Mutating a nanobody against a YdeI/OmpD-associated family protein

A methionine in a helix marks the site studied here, with small nonpolar residues on one side of it and two aspartates and a tyrosine on the other. The target is a YdeI/OmpD-associated family protein from Flavobacteriaceae, possibly one domain of it, and the binder is a 121-residue nanobody. However plausible they look, all structures and binding effects described here are predicted, not measured.

Target sequence: MQLFEDTSKYGVDMPKELEAVLMSDYDAYRIFESFTARKKRSIIYGVIRFKSNQNKIDKPLLLCENLPRGNTQNRELFQ

Starting nanobody: QVQLVETGGGSVQAGDSLTLSCAASERISSFYSLGWYRQVPGKEREPVAALRTSDGRTNYADSVEGRFTISRDNAKNTMYLRMSSLKPEDTAVYYCAALDITRYRNIDLYWGQGTQVTVSS

In silico complex, binder last:
């Protein structure tokens, strides 16, 4: 590829598990989409860094539980 | 294992309506969510519509909101995507998906094999 012709919606590849969980949780989805592009990327990178299958599953679910509670720090979102 | 089978794809003209069906081999009420995705060759697969099974809330991609409707019939183990006011930009392979979450710790995302929708101007 000589030049990137297309970037992902967020400037970083969205993991399929995170995408599926966010898309299916209206409250969490709208809050996530309300963040700045930089914040969205930070959250996505946070999910990408988890390597175990368990965490690749659990952390998107925790994110979606924590967003409506008003939590915005990555530490709080992934606990 | 879980199998999802799409039907209803085809070629139509802009402005037409089309309904996709996705039959599941297991009870669709048991999944956390049901959804439709689409993929244009050479591009990333993108979400189109989702339905949370616990409360029936739906969510749609901005590009299809107001035109597409996801629904389900639990008795038939089938989910649907009703597409109206179709545009050439809706041309894609459409996949149904079911998200299974067990004990909050495991997510399995099951996919159908896809059905082609082609919209001519």
């Amino acid at each position: 590829m000589q030049l990137f012709e297309d970037t992902s919606k967020y400037g970083v590849d969205m993991p399929k598990e995170l995408e599926a969980v966010l898309m299916s949780d209206y409250d969490a989805y709208r809050i996530f989409e309300s963040f700045t592009a930089r914040k969205k990327r930070s959250i996505i990178y946070g999910v990408i860094r988890f390597k175990s299958n368990q965490n690749k599953i659990d952390k998107p679910l925790l994110l979606c539980e924590n967003l409506p509670r008003g939590n915005t720090q990555n530490r709080e979102l992934f606990q | 294992q879980v199998q999802l089978v799409e039907t209803g794809g085809g070629s139509v003209q802009a402005g037409d309506s089309l309904t996709l069906s996705c039959a599941a081999s297991e009870r669709i009420s048991s999944f956390y969510s049901l959804g439709w995705y689409r993929q244009v060759p050479g591009k990333e697969r993108e979400p189109v519509a989702a339905l949370r099974t616990s409360d029936g809330r739906t969510n749609y991609a901005d590009s299809v909101e107001g035109r597409f409707t996801i629904s389900r019939d639990n008795a038939k183990n089938t989910m649907y995507l009703r597409m109206s006011s179709l545009k050439p930009e809706d041309t894609a392979v459409y996949y149904c998906a079911a998200l299974d979450i067990t004990r909050y710790r495991n997510i399995d995302l099951y996919w159908g094999q896809g059905t082609q929708v082609t919209v001519s101007s």

Numbering runs sequentially along each chain and follows no antibody scheme. Residues belong to the binder unless labelled as the target's. At the start, framework P47 and CDR2 gather around target M23, while CDR3 covers target A20, V21, I57 and L61. Each candidate is made from the current lead and compared with it.

N59Y replaces a CDR2 asparagine that hydrogen-bonds to the backbone of target M23 and rests against target Y26. Computed binding goes down, and no reliable pose emerges. A tyrosine probably cannot reproduce the short amide's bond.

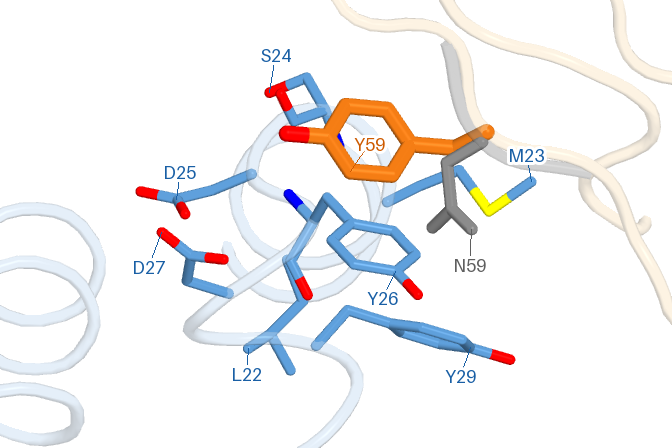
N59Y laid onto the earlier pose near target M23 and Y26, with the old side chain gray, the new one orange and target residues blue. Each close-up shows one of several predicted models, with close polar atoms joined by dashes; the description keeps to bonds found in a majority of the models.

R105G removes a CDR3 side chain that lies against target Q54. The candidate is superior by the score and becomes the lead. The glycine only grazes target I57, but Y32, E44 and R57 gain contacts with target S24, S8 and Y26, respectively. Shedding the long arginine may let the binder settle more closely.

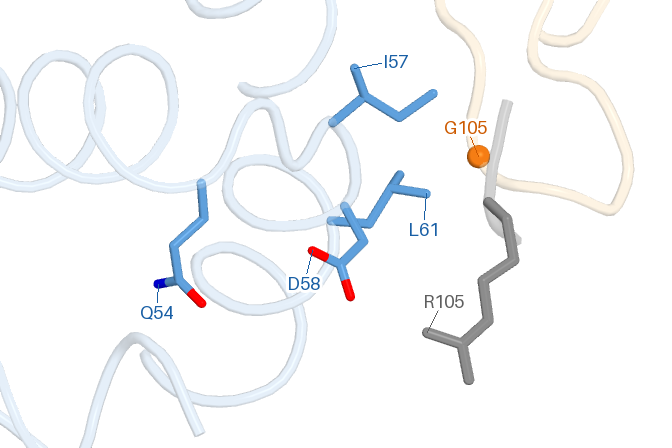
R105G with target Q54, I57, D58 and L61.

In CDR1, S33I changes a serine that hydrogen-bonds to target S24. Computed binding goes down sharply, and the binder cannot be placed with confidence. Isoleucine lacks the hydroxyl and adds bulk, either of which could matter.

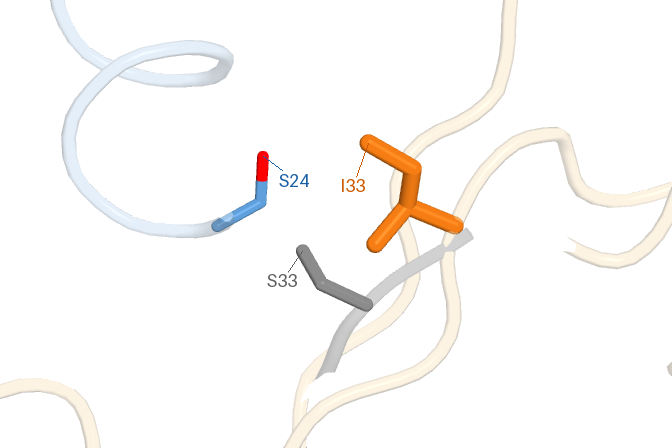
S33I beside target S24.

S33I+T58K pairs the same replacement of the serine with a mutation at a CDR2 threonine that brushes target Y26. This candidate is far inferior by the score and has no dependable pose. S33I alone does as much, so little is learned about the lysine.

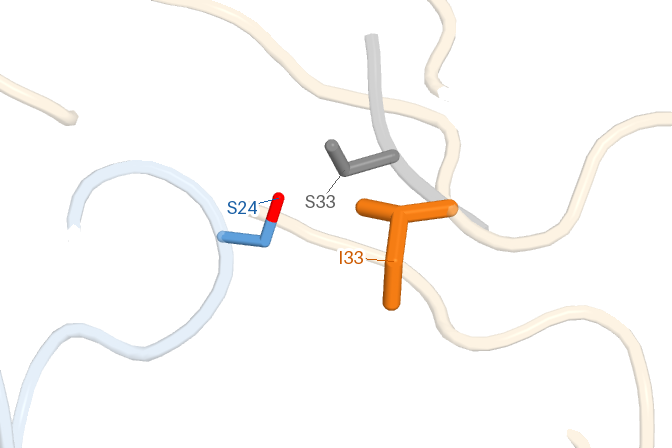
The S33I mutation of the pair, with target S24.

L109F enlarges a CDR3 leucine that sits against target K16 and A20. Computed binding goes down steeply, leaving no trustworthy pose. The rigid ring may not fit so close to the helix.

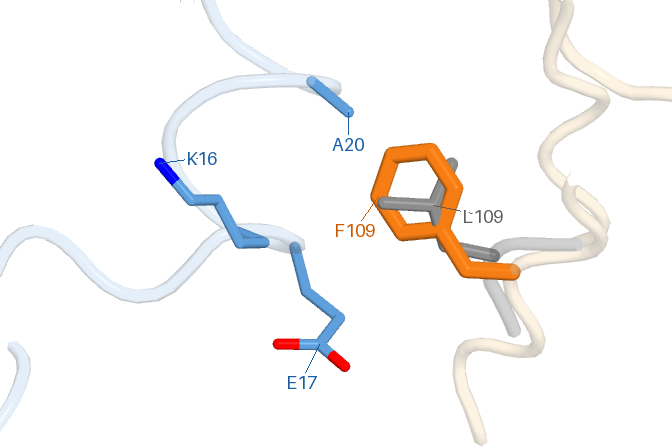
L109F laid onto the earlier pose, with target K16, E17 and A20.

I107N makes a polar residue of a CDR3 isoleucine that contacts target E17, V21 and P60. Computed binding goes up, and the mutation joins R105G in the lead. The asparagine lies against target I57 and hydrogen-bonds to target D58, while Y32 reaches target L61 and I101 reaches target I57. An amide plausibly suits this acid-flanked spot better than a hydrocarbon.

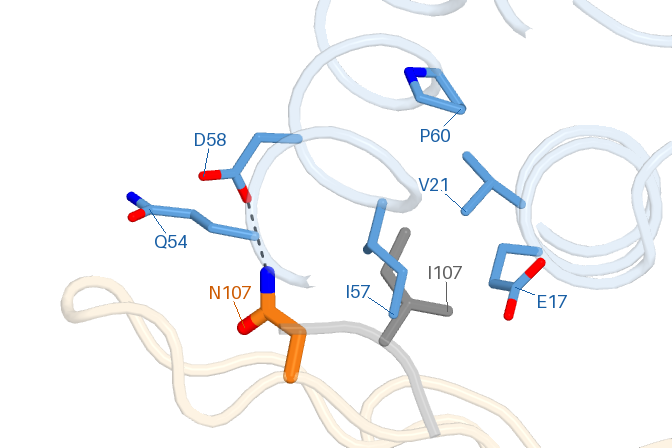
I107N with target E17, V21, I57, D58 and P60.

R52Q+D108K alters two residues with only light contacts in the current lead, R52 in CDR2 with target S24 and D25, and D108 in CDR3 with target I57. By the score, the pair is inferior. Q52 still skims target S24 but not D25, and K108 skims target I57. Losing a positive charge near the aspartate may contribute, though the pair cannot establish that.

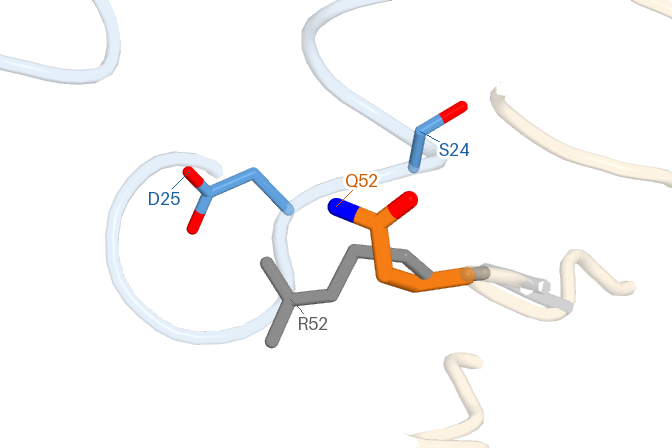
The R52Q mutation of the pair, with target S24 and D25.

L99I moves the branch point of a CDR3 leucine nestled against target A20, V21 and I57. Computed binding goes down. Isoleucine keeps all three partners and L109 gains target E17, but Y32 leaves target S24 and R45 loses a backbone hydrogen bond with target K16. The altered shape seems to disturb the surrounding fit.

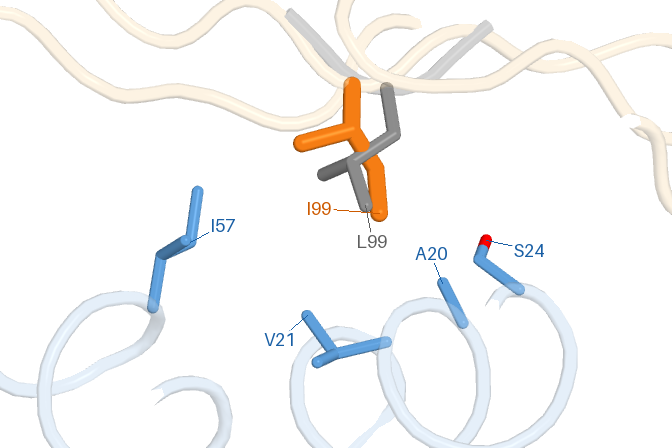
L99I with target A20, V21, S24 and I57.

N59L+L99M changes both the asparagine at target M23 and Y26 and the leucine on target A20, V21 and I57. The result is far inferior by the score, with no convincing pose. Leucine cannot make the asparagine's backbone bond, but the methionine may share responsibility.

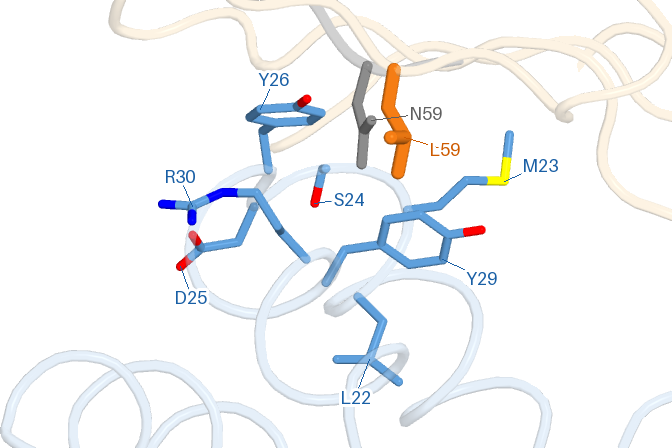
The N59L mutation of the pair, with target M23, Y26 and Y29.

L109I puts an isomer in place of the leucine on target K16 and A20. Computed binding goes down. The isoleucine keeps both contacts and adds target E17, yet the hydrogen bonds from R45 to target K16 and from N107 to target D58 disappear. Taken with L109F, this suggests that the position needs leucine's shape as well as its nonpolar character.

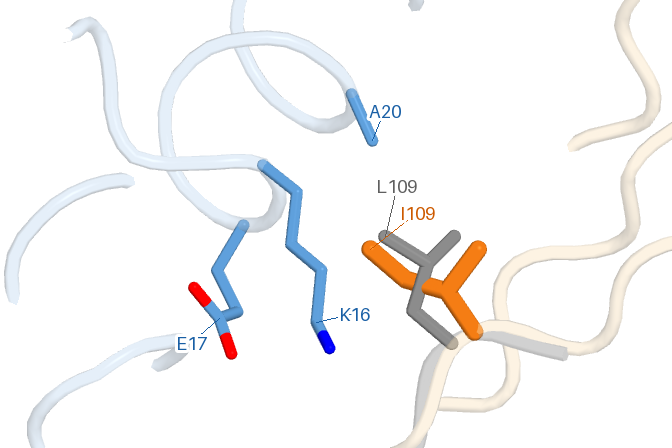
L109I with target K16, E17 and A20.

R52Q alone neutralizes the arginine that brushes target S24 and D25. Computed binding goes down markedly, and the glutamine keeps only a faint contact with target S24. So small a change in contacts does not explain the loss, although attraction to target D25, a salt-bridge partner in the starting design, might. D108K apparently softened the effect in the earlier pair, for no visible reason.

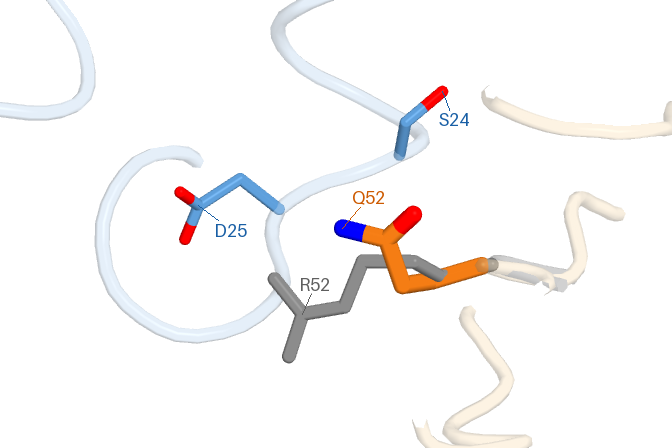
R52Q with target S24 and D25.

Y32F+R57K changes a CDR1 tyrosine lying on target S24 and L61, and a CDR2 arginine that contacts target Y26 and forms a salt bridge with target D27. The candidate is inferior by the score. Phenylalanine keeps both of the tyrosine's partners, whereas lysine makes only glancing contact with target D27. Either the missing hydroxyl or the lysine could be responsible.

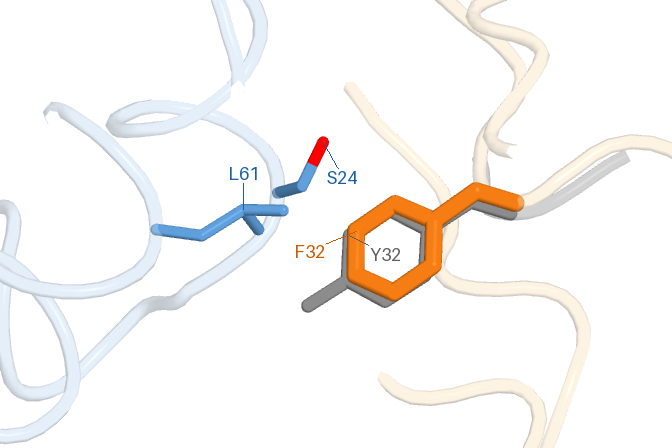
The Y32F mutation of the pair, with target S24 and L61.

R57A cuts back that same arginine at target Y26 and D27. Computed binding is essentially unchanged, and the lead is retained. Alanine has no lasting contact, and R45 loses its backbone bond with target K16 while the two positive charges sit close together. The salt bridge thus appears dispensable, which casts some suspicion on Y32F in the preceding pair.

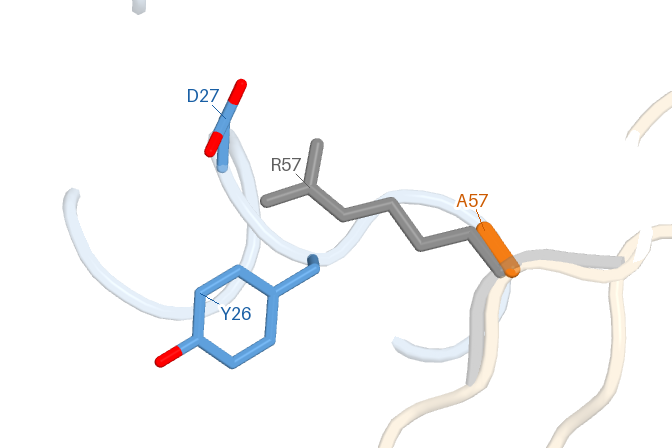
R57A with target Y26 and D27.

Y32R+G105Y replaces the tyrosine on target S24 and L61 together with the glycine that now grazes target Q54. By the score it is far inferior, and its pose is uncertain. Charge beside a target leucine or renewed bulk at position 105 could each be costly.

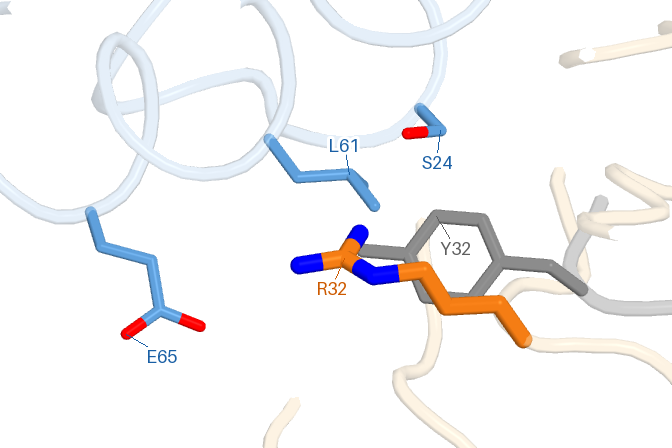
The Y32R mutation of the pair, with target S24, L61 and E65.

Y32R by itself exchanges only the ring on target S24 and L61. Computed binding goes far down, again without a reliable pose. This mutation is enough to account for the pair's loss, probably because a flexible, charged chain covers the leucine poorly.

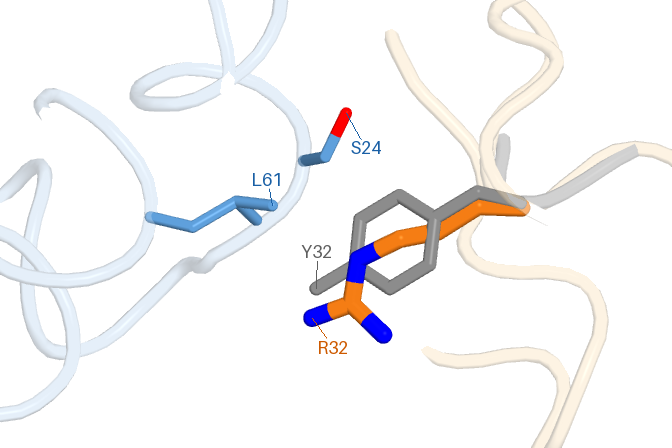
Y32R laid onto the earlier pose, with target S24 and L61.

N59D swaps an acid for the amide that bonds to the backbone of target M23 and contacts target Y26. The candidate is greatly inferior by the score and finds no credible pose. Aspartate matches the size but cannot donate a hydrogen bond, and it brings negative charge near target D25. Loss of the amide is common to every substitution tried here.

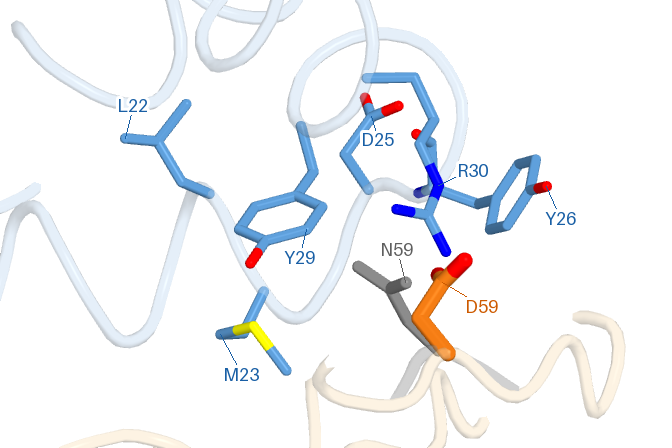
N59D laid onto the earlier pose, with target M23, D25, Y26 and Y29.

Y104S+N106G shrinks two CDR3 residues, neither in steady contact with the target. Computed binding goes up, and both mutations enter the lead. The new residues make no steady contact either, and the backbone bond between R45 and target K16 is lost, so the contacts do not explain the gain. A more pliable loop is one possibility, and neither mutation can be credited separately.

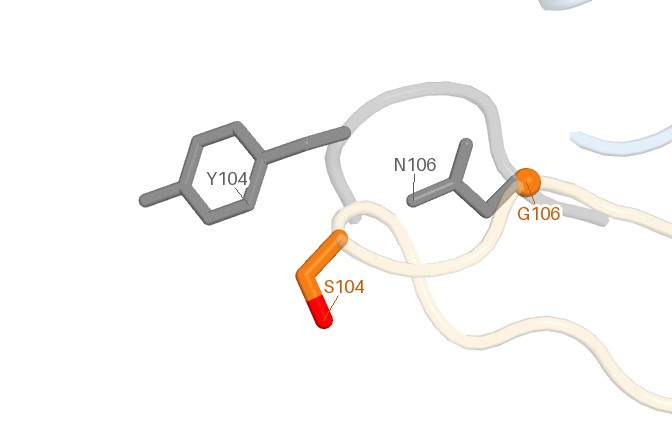
Y104S+N106G, with the old binder laid onto the new pose and no target residue close enough to draw.

S33I, made in this new lead, again replaces the serine bonded to target S24. It is inferior by the score. This time the isoleucine lodges against target A20, V21 and S24 in a shifted pose. Y37 gains a bond to the backbone of target E19 and a contact with target M23, E44 trades target S8 for K9, and Y32 loses target S24 and L61. The bulk seems to be accommodated only by moving the binder.

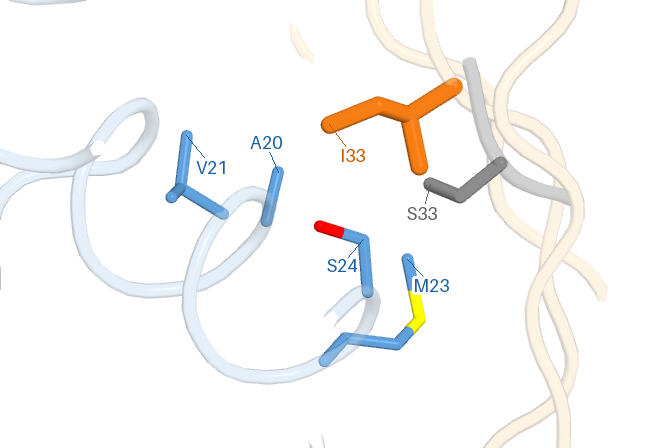
S33I with target A20, V21, M23 and S24.

S33I+L109F enlarges both the serine at target S24 and the leucine at target K16 and A20. Computed binding goes down heavily, and no reliable pose remains. Each mutation has been unfavorable alone, and together they probably crowd the same helix.

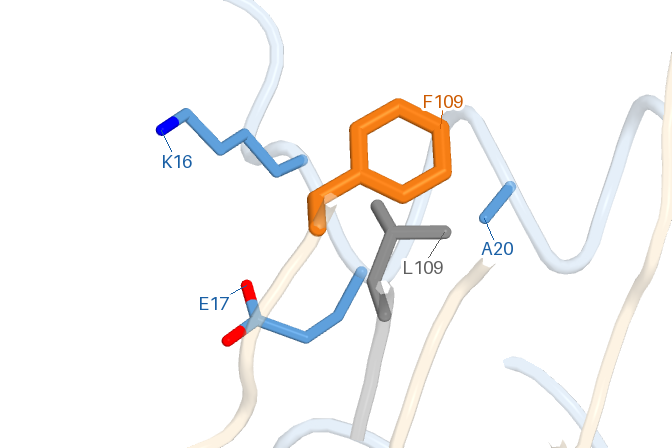
The L109F mutation of the pair, with target K16, E17 and A20.

The best design is Y104S+R105G+N106G+I107N, with all four mutations in CDR3. It is far superior to the start by the score, and its predicted interface is moderately confident.

Final nanobody: QVQLVETGGGSVQAGDSLTLSCAASERISSFYSLGWYRQVPGKEREPVAALRTSDGRTNYADSVEGRFTISRDNAKNTMYLRMSSLKPEDTAVYYCAALDITRSGGNDLYWGQGTQVTVSS

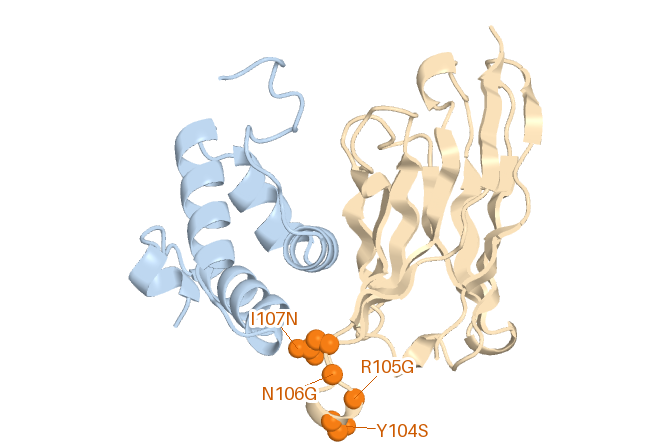
The final complex, with the target pale blue, the binder pale orange and the side chains that differ from the start as orange spheres.

The predictions favor a binder that fits closely along the target helix from K16 to S24. They prefer an amide at position 59 for the backbone of target M23, with P47 and A50 against its side chain, a small hydroxyl at 33 for target S24, and tyrosine at 32 across target S24 and L61. Leucines at 99 and 109 suit the surface around target A20, and I101 covers target I57 and L61. Arginine is favored at 52, which forms a salt bridge with target D25 in the final model, whereas R57 appears optional. R103 also pairs with target D58 there, though it was never varied.

In CDR3, the predictions favor small residues at 104 to 106 and asparagine at 107. They disfavor extra bulk at 33 or 109, isoleucine in place of either key leucine, arginine at 32, and loss of the amide at 59 or the charge at 52.